Designing a nanobody against NrdH-redoxin

The target, bacterial NrdH-redoxin: MNDLVYPKILMYSRSFCSDCVRSKAFLDNNNIPYTEINILEDTKAQEKVISLNNGRATVPTIIINNSQKKIILSEPTDAELAKAISKLSLD

The starting nanobody, numbered sequentially along its chain: QVQLQESGGGLVQAGGSLRLSCVASGRTFSNSIMVWFRQAPGKERKFVAAIAGSGTEYAESVKGRFTISRDNAKNTVHLQMNSLKPEDTAVYYCHSIDIKTRASYWGKGTQVTVSS

Structure prediction before any mutation:
């Protein structure tokens, strides 16, 4: 079988976040590896999220990166998340 | 716009208790996550506890000793700190994240000093 090489996925999340739960469930159910950083527990991560989102502590903020391209999604739908991952997995 | 003001800090001997309060002024904060952080000298701010509508979360180092609570009618969040240790010495900061707007705010902090 082909070994898909997933892009590196970093999710900035927070406790008490239903959109975060949905996006994590999507990644988990599809066996897609990712790293999660809880912005309530990491003030530098919170500052980064705020800088990426025009001064708002918007979560989930998902950074999808391969060796050539980076996509940053803020509060994506599962369809938007799937599309971005697929796009960077084909490279 | 939200302003956060902490109170209730001070000097206490190990084993003692303190109750911190954080009053929010401006818009109601019922749709906000309220968080306590602390910062020891020369260290980064560390998470202590958070409260949202129906849930709470605690750092492992304070579970069983600290209790976060809120009074939405008074726009106040409290941190009850029992069985205090010298390691709890820090400036304690109140922090707010509005769930709808994602705007966030920091208080100015209140000093807690626990002597041995």
């Amino acid at each position: 079988m082909n070994d898909l090489v997933y892009p590196k996925i970093l999710m900035y999340s927070r406790s008490f976040c239903s959109d975060c739960v949905r996006s994590k469930a999507f990644l988990d159910n599809n066996n897609i590896p990712y790293t999660e950083i809880n912005i309530l527990e990491d003030t530098k991560a919170q500052e980064k999220v705020i800088s990426l989102n025009n001064g708002r502590a918007t979560v989930p903020t998902i950074i999808i990166n391969n060796s050539q391209k980076k996509i940053i999604l803020s509060e994506p739908t599962d369809a938007e998340l799937a599309k971005a991952i697929s796009k960077l997995s084909l490279d | 716009q939200v302003q956060l003001q902490e109170s209730g800090g001070g000097l206490v001997q190990a084993g003692g208790s303190l109750r911190l309060s954080c009053v929010a002024s401006g818009r109601t904060f019922s749709n906000s996550i309220m968080v306590w952080f602390r910062q020891a000298p020369g260290k980064e701010r560390k998470f202590v506890a958070a409260i949202a509508g129906s849930g709470t979360e605690y750092a492992e180092s304070v579970k069983g000793r600290f209790t976060i609570s809120r009074d939405n009618a008074k726009n106040t969040v409290h941190l009850q700190m029992n069985s205090l240790k010298p390691e709890d010495t820090a400036v304690y900061y109140c922090h707010s994240i509005d769930i709808k707007t994602r705007a966030s705010y920091w208080g100015k902090g209140t000093q807690v000093t626990v002597s041995s």

All structures and binding effects below are model predictions, and experiments might show something different.

1. What does H95Q, in the binder's CDR3 loop, do to binding? Prediction: affinity is essentially unchanged. H95 forms a hydrogen bond with Q46, on a helix of the target, and also rests against its side chain. Glutamine gives up that packing but keeps the bond, which suggests that a polar partner for Q46 matters more here than the histidine ring. The starting design remains the running best.

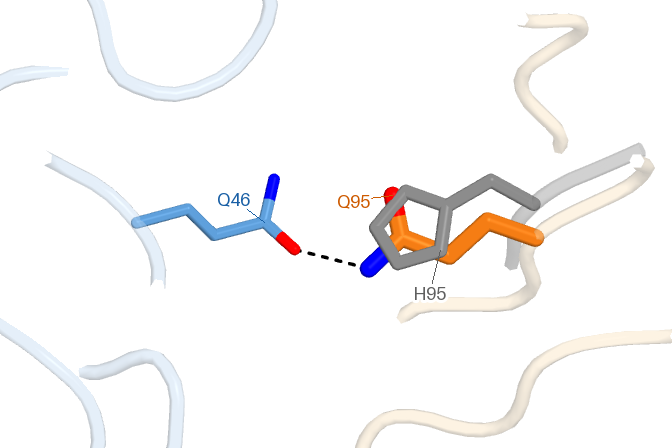
H95Q beside the target's Q46, with the old side chain in gray, the new one in orange and the target in blue. Throughout, dashed lines are the polar contacts of just the one model drawn; the discussion ignores those that don't recur across predictions.

2. How does the binder fare with I33L in CDR1 together with H95L? Prediction: the modelled interface deteriorates sharply. The mutant cannot be placed reliably on the target, so only the old contacts can guide us. I33 sits against R14 and F16 in a target loop, and leucine, though the same size, branches at a different point. At 95, leucine cannot make the hydrogen bond to the target's Q46. Either change could be responsible, and both are dropped.

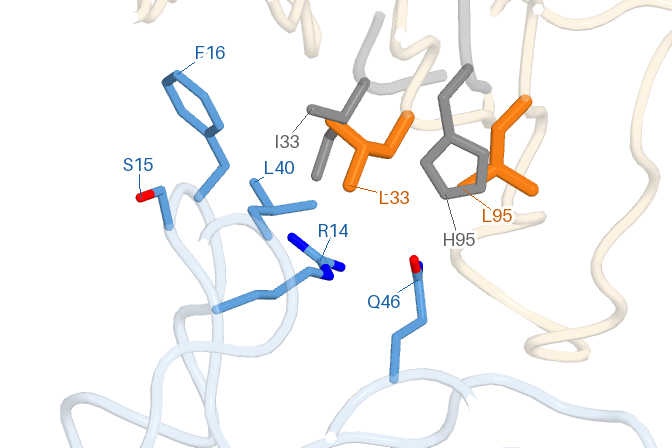
I33L and H95L with the target's R14, S15, F16, L40 and Q46.

3. What happens when I33Q is paired with R102E in CDR3? Prediction: the calculation strongly disfavors the pair, and again finds no dependable binding position. In the running best, R102 lies along the target's R56, A57 and T58, makes a backbone-to-backbone hydrogen bond with A57 and forms a salt bridge with E75. Glutamate would face E75 with a like charge, while glutamine at 33 would put a polar group beside the target's F16 ring. Both are plausible costs, but this mutant cannot separate them.

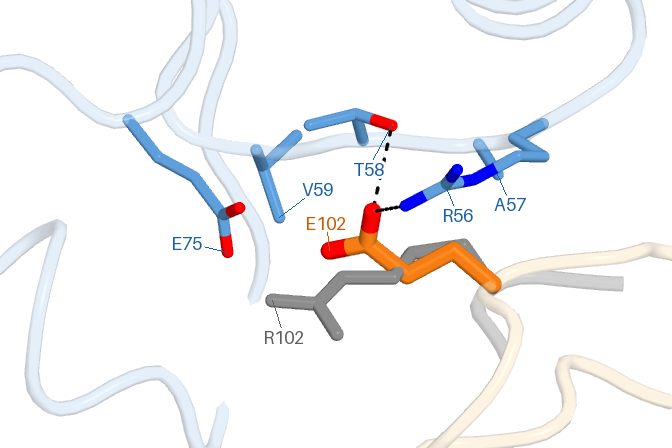
R102E with the target's R56, A57, T58, V59 and E75.

4. What is the effect of I97V, which takes one carbon out of CDR3? Prediction: affinity decreases. I97 only grazes the target's R14, L40, Q46 and A57, and valine keeps just the light touch on L40. The binder's I33 picks up contact with L40, but the mutant still falls behind. Isoleucine probably fills a space among these residues that valine leaves partly empty, so even loose contacts may be worth keeping. I97 stays.

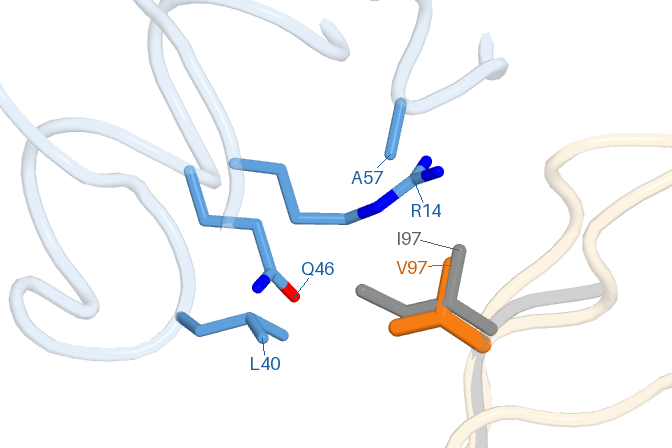
I97V among the target's R14, L40, Q46 and A57.

5. And R102K, which trades one positive side chain for another? Prediction: affinity increases. Lysine does everything arginine did, lying along the target's R56, A57 and T58, keeping the backbone hydrogen bond to A57 and pairing with E75. The contacts therefore do not explain the gain, although the slimmer lysine may fit this stretch more comfortably. R102K is carried forward, and this mutant becomes the running best.

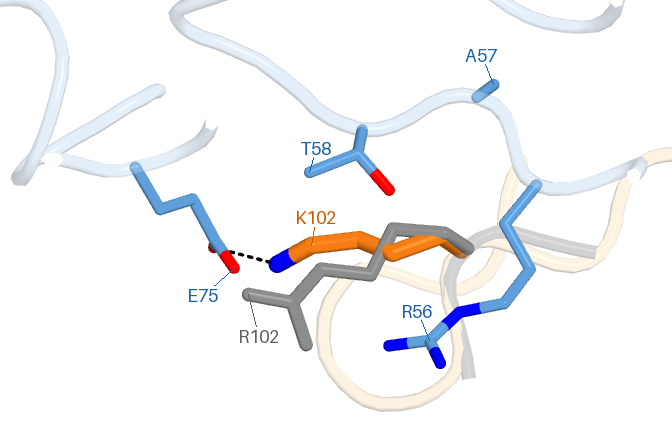
R102K alongside the target's R56, A57, T58 and E75.

6. What comes of combining E57N in CDR2 with K102L and S104F in CDR3? Prediction: the combination is very harmful, leaving no trustworthy model of the complex. Leucine at 102 cannot form the salt bridge with the target's E75. Phenylalanine brings a large ring to 104, where serine only brushes the target's Q46 and I50, and asparagine replaces a glutamate that hydrogen bonds to the target's S15. Lost charge pairing and crowding are both reasonable suspects, though neither is isolated. None of these changes is kept.

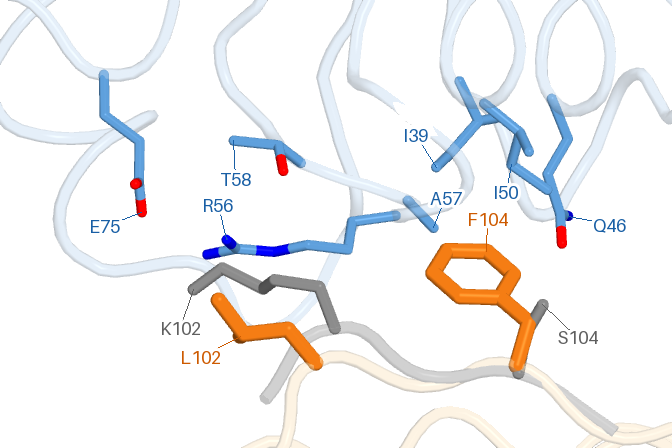
K102L and S104F laid onto the earlier design's pose, near the target's Q46, I50, R56, A57, T58 and E75.

7. How does the interface respond to I33M alone? Prediction: it deteriorates greatly. Methionine retains isoleucine's contacts with the target's R14 and F16 and extends to L40, which the binder's V35 now meets too. Meanwhile, the binder's F47 loses its contact with the target's E41, and K102 ends up near the similarly charged R14. One reading is that the longer side chain shifts how the binder sits, so the added contacts do not amount to a better fit. The running best keeps I33.

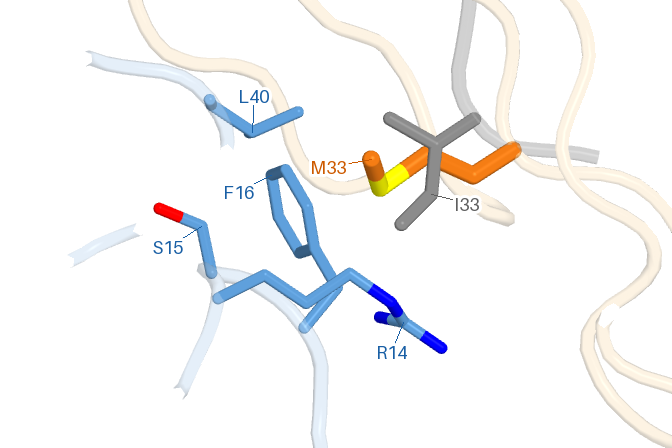
I33M with the target's R14, S15, F16 and L40.

8. Does F29S, which removes an aromatic ring from CDR1, make a difference? Prediction: the change is harmless, but brings no benefit. Neither phenylalanine nor serine at 29 makes lasting contact with the target. That probably explains why such a big difference in size and polarity passes unnoticed at the interface. The running best is unchanged.

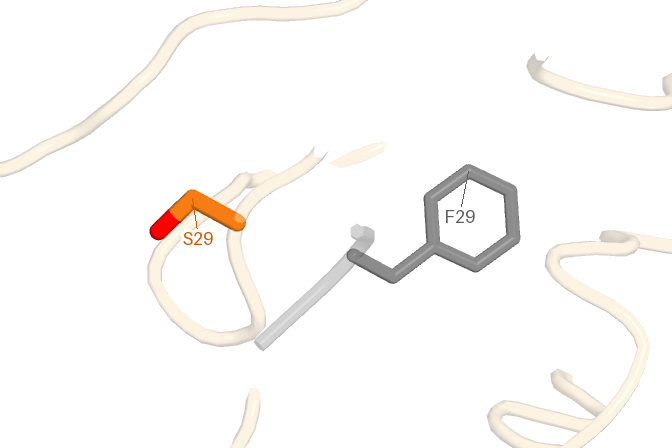
F29S, with the old binder laid onto the new pose and no target residue close enough to draw.

9. What about E57K in CDR2 together with I99A in CDR3? Prediction: the modelled interface improves. E57 hydrogen bonds to the target's S15, but it also holds a negative charge near the target's E41. Lysine gives up the S15 bond, settles against E41 and forms a salt bridge with it. Position 99 only skims the target's R14 with either side chain, and the binder's K102 comes close to R14 here too, so that proximity is evidently tolerable. Turning repulsion into attraction is the likeliest source of the gain, although a contribution from I99A cannot be excluded. Both changes enter the running best.

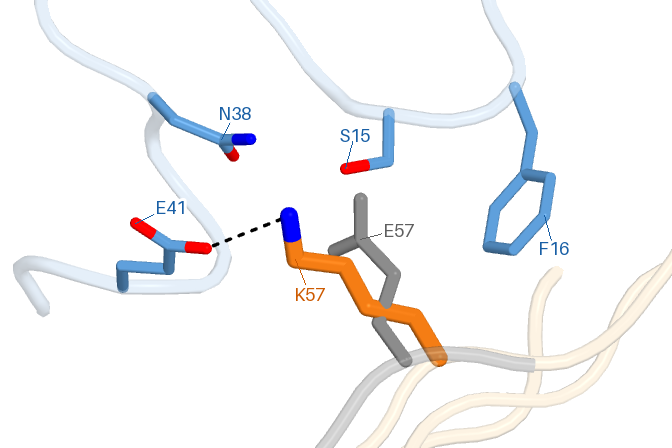
E57K with the target's S15, F16, N38 and E41.

10. How do A52Q and G55M in CDR2, plus A103L in CDR3, affect the complex? Prediction: together they improve binding. Glutamine at 52 keeps alanine's contact with the target's F16, methionine at 55 leans on the ring that glycine hardly reached, and the binder's A50 now meets it as well. Leucine at 103 rests against the target's R56, where alanine had no steady partner. Covering more of an aromatic ring and an arginine's long side chain plausibly helps, though the credit cannot be divided. All three changes join the running best.

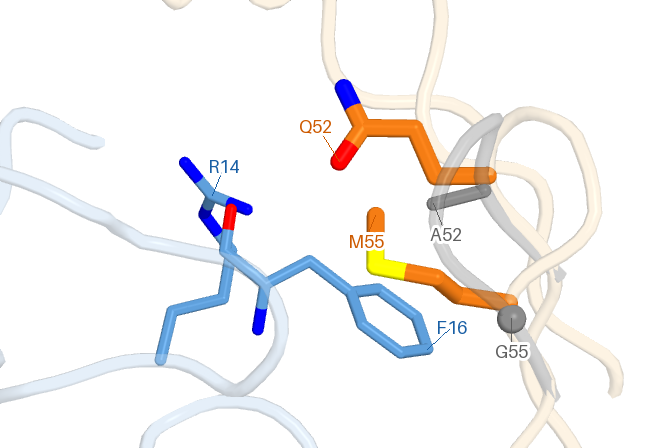
A52Q and G55M near the target's R14 and F16.

11. Where do T56I in CDR2 and D98S and S104A in CDR3 leave the design? Prediction: affinity stays about the same. Before and after, binder position 56 makes only glancing contact with the target's F16, 104 does likewise with Q46 and I50, and 98 has no regular partner. Elsewhere, the binder's K57 gains a hydrogen bond to S15, while H95 loses its packing against Q46. These positions seem peripheral, although opposing effects could be cancelling. The changes are not adopted.

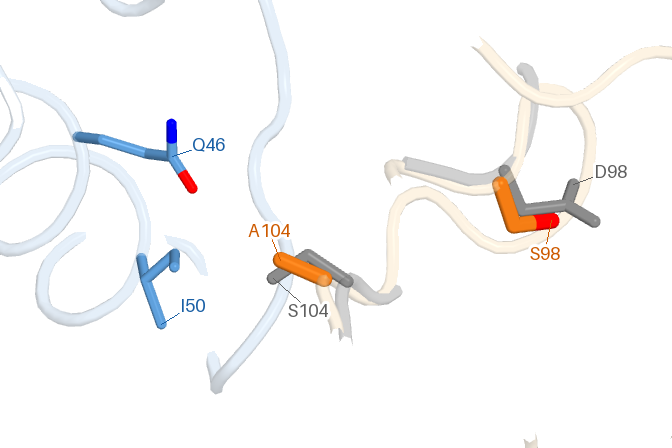
S104A and D98S, with the target's Q46 and I50.

12. What does the calculation make of K57Y? Prediction: the change is disfavored. In the running best, K57 lies against the target's F16 and forms the salt bridge with E41. Tyrosine spreads over S15, F16 and E41 and offers E41 a hydrogen bond, but it carries no charge. With no other change involved, the comparison suggests that an opposite charge beside E41 is worth more than the broader contact of a ring. K57 is retained.

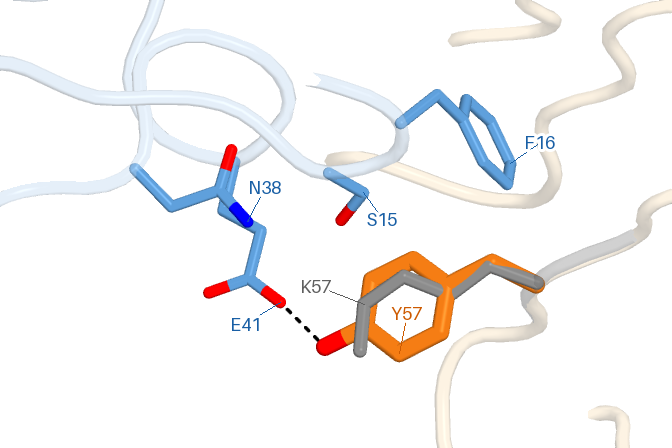
K57Y with the target's S15, F16, N38 and E41.

13. What follows from changing CDR3 with H95Q, I97W and L103I? Prediction: affinity decreases steeply. Tryptophan presses against the target's R14, I39, Q46 and A57, where isoleucine made only light contacts, and the binder's F37 loses its hold on L40. Isoleucine at 103 leaves the target's R56 and merely skirts G55. Glutamine at 95 keeps the hydrogen bond to Q46, as it did when it was harmless alone in the starting design. Suspicion therefore falls on crowding at 97, the lost R56 contact, or both. The running best stands.

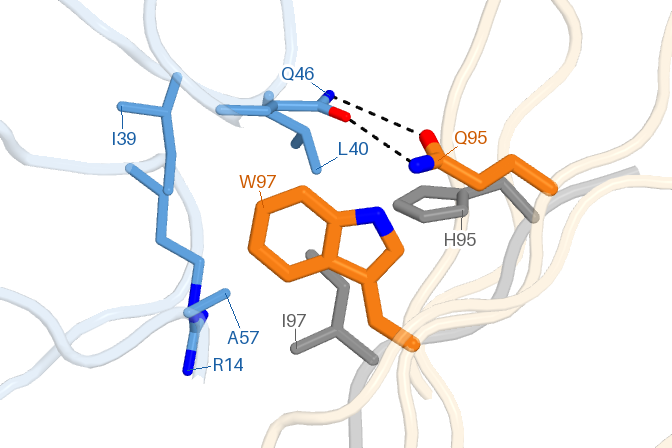
I97W and H95Q with the target's R14, I39, L40, Q46 and A57.

14. How does a mutant carrying I33P, K57Y and I97Q perform? Prediction: binding is severely impaired, and no convincing arrangement of the two proteins emerges. K57Y, which removes the salt bridge to the target's E41, is already disfavored alone. Proline may additionally distort the backbone at 33, next to the target's R14 and F16, and glutamine puts a polar group into the space that I97 occupies near L40 and A57. Their separate effects are unknown, and all three are discarded.

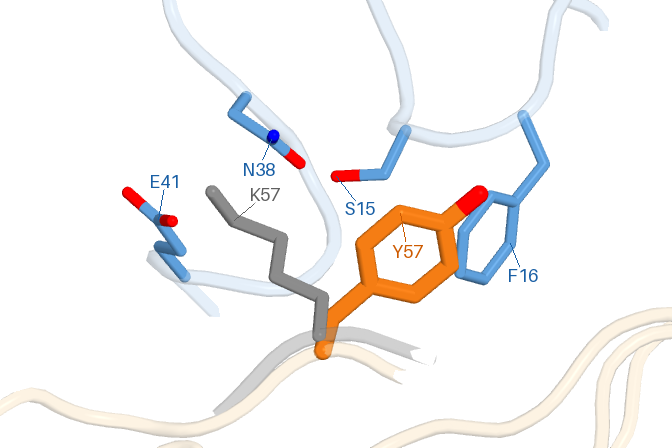
K57Y laid onto the earlier design's pose, with the target's S15, F16, N38 and E41.

15. What is the result of Q52T, K57F and L103D together? Prediction: affinity falls a long way, and the binder's position on the target becomes uncertain. Threonine is shorter than the glutamine lying against the target's F16, and phenylalanine offers E41 neither a charge nor a hydrogen bond. Aspartate might look like a partner for the target's R56, but it replaces the nonpolar surface that leucine lays against that residue. Any of these could contribute, so none carries over.

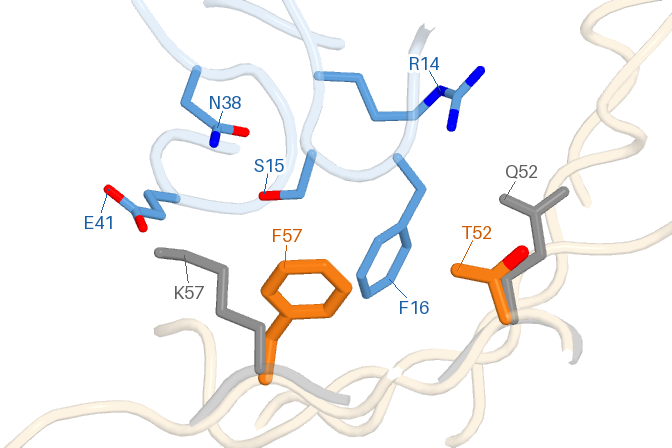
K57F and Q52T laid onto the earlier design's pose, with the target's R14, S15, F16, N38 and E41.

16. Does S30P in CDR1 alter binding? Prediction: the calculation is indifferent to it. Like its neighbor at 29, binder position 30 has no persistent contact with the target before or after the change. Proline restricts the backbone, but this part of the loop apparently accommodates it. The running best keeps S30.

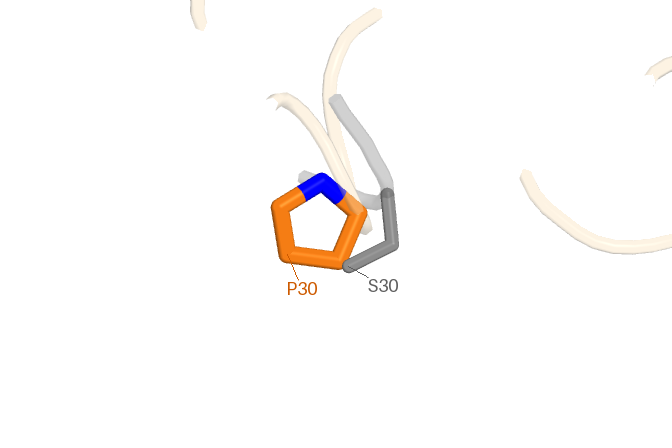
S30P, with no target residue near enough to be shown.

The best design overall is mutant 10, which carries A52Q, G55M, E57K, I99A, R102K and A103L. Its predicted binding is far better than that of the start, and its interface is modelled with confidence.

Its sequence: QVQLQESGGGLVQAGGSLRLSCVASGRTFSNSIMVWFRQAPGKERKFVAAIQGSMTKYAESVKGRFTISRDNAKNTVHLQMNSLKPEDTAVYYCHSIDAKTKLSYWGKGTQVTVSS

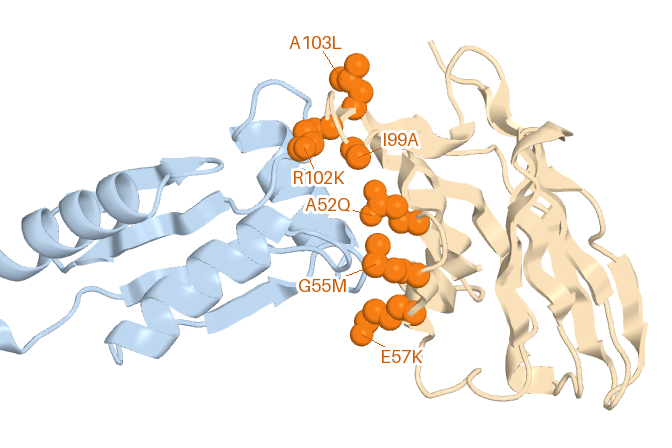
The whole final complex, with the target in pale blue, the binder in pale orange and side chains that differ from the start as orange spheres.

So what does this target want from a binder? The predictions favor positive side chains facing its acidic residues: lysine at binder position 57 for E41, and lysine, ahead of arginine, at 102 for E75. They also favor a design that surrounds the target's F16, here with I33, A50, Q52, M55 and K57, and lays leucine at 103 against R56. The binder's T101 and K102 hold the target's R56 and A57 through hydrogen bonds involving the backbone.

In the middle of the site, the calculation prefers isoleucine at binder positions 33 and 97, where every mutant with a replacement does worse, although only I33M and I97V are tested alone. At 95, histidine or glutamine can supply the hydrogen bond to the target's Q46. The binder's framework contributes too, though it is never varied: F37, F47 and W106 cover the target's L40, E41 and T43, and E44 pairs with K44.

The predictions argue against removing the positive charges at binder positions 57 and 102, reshaping 33 and 97, or adding bulk simply to make more contact. The changes tried at 29 and 30, away from the target, offer no predicted gain.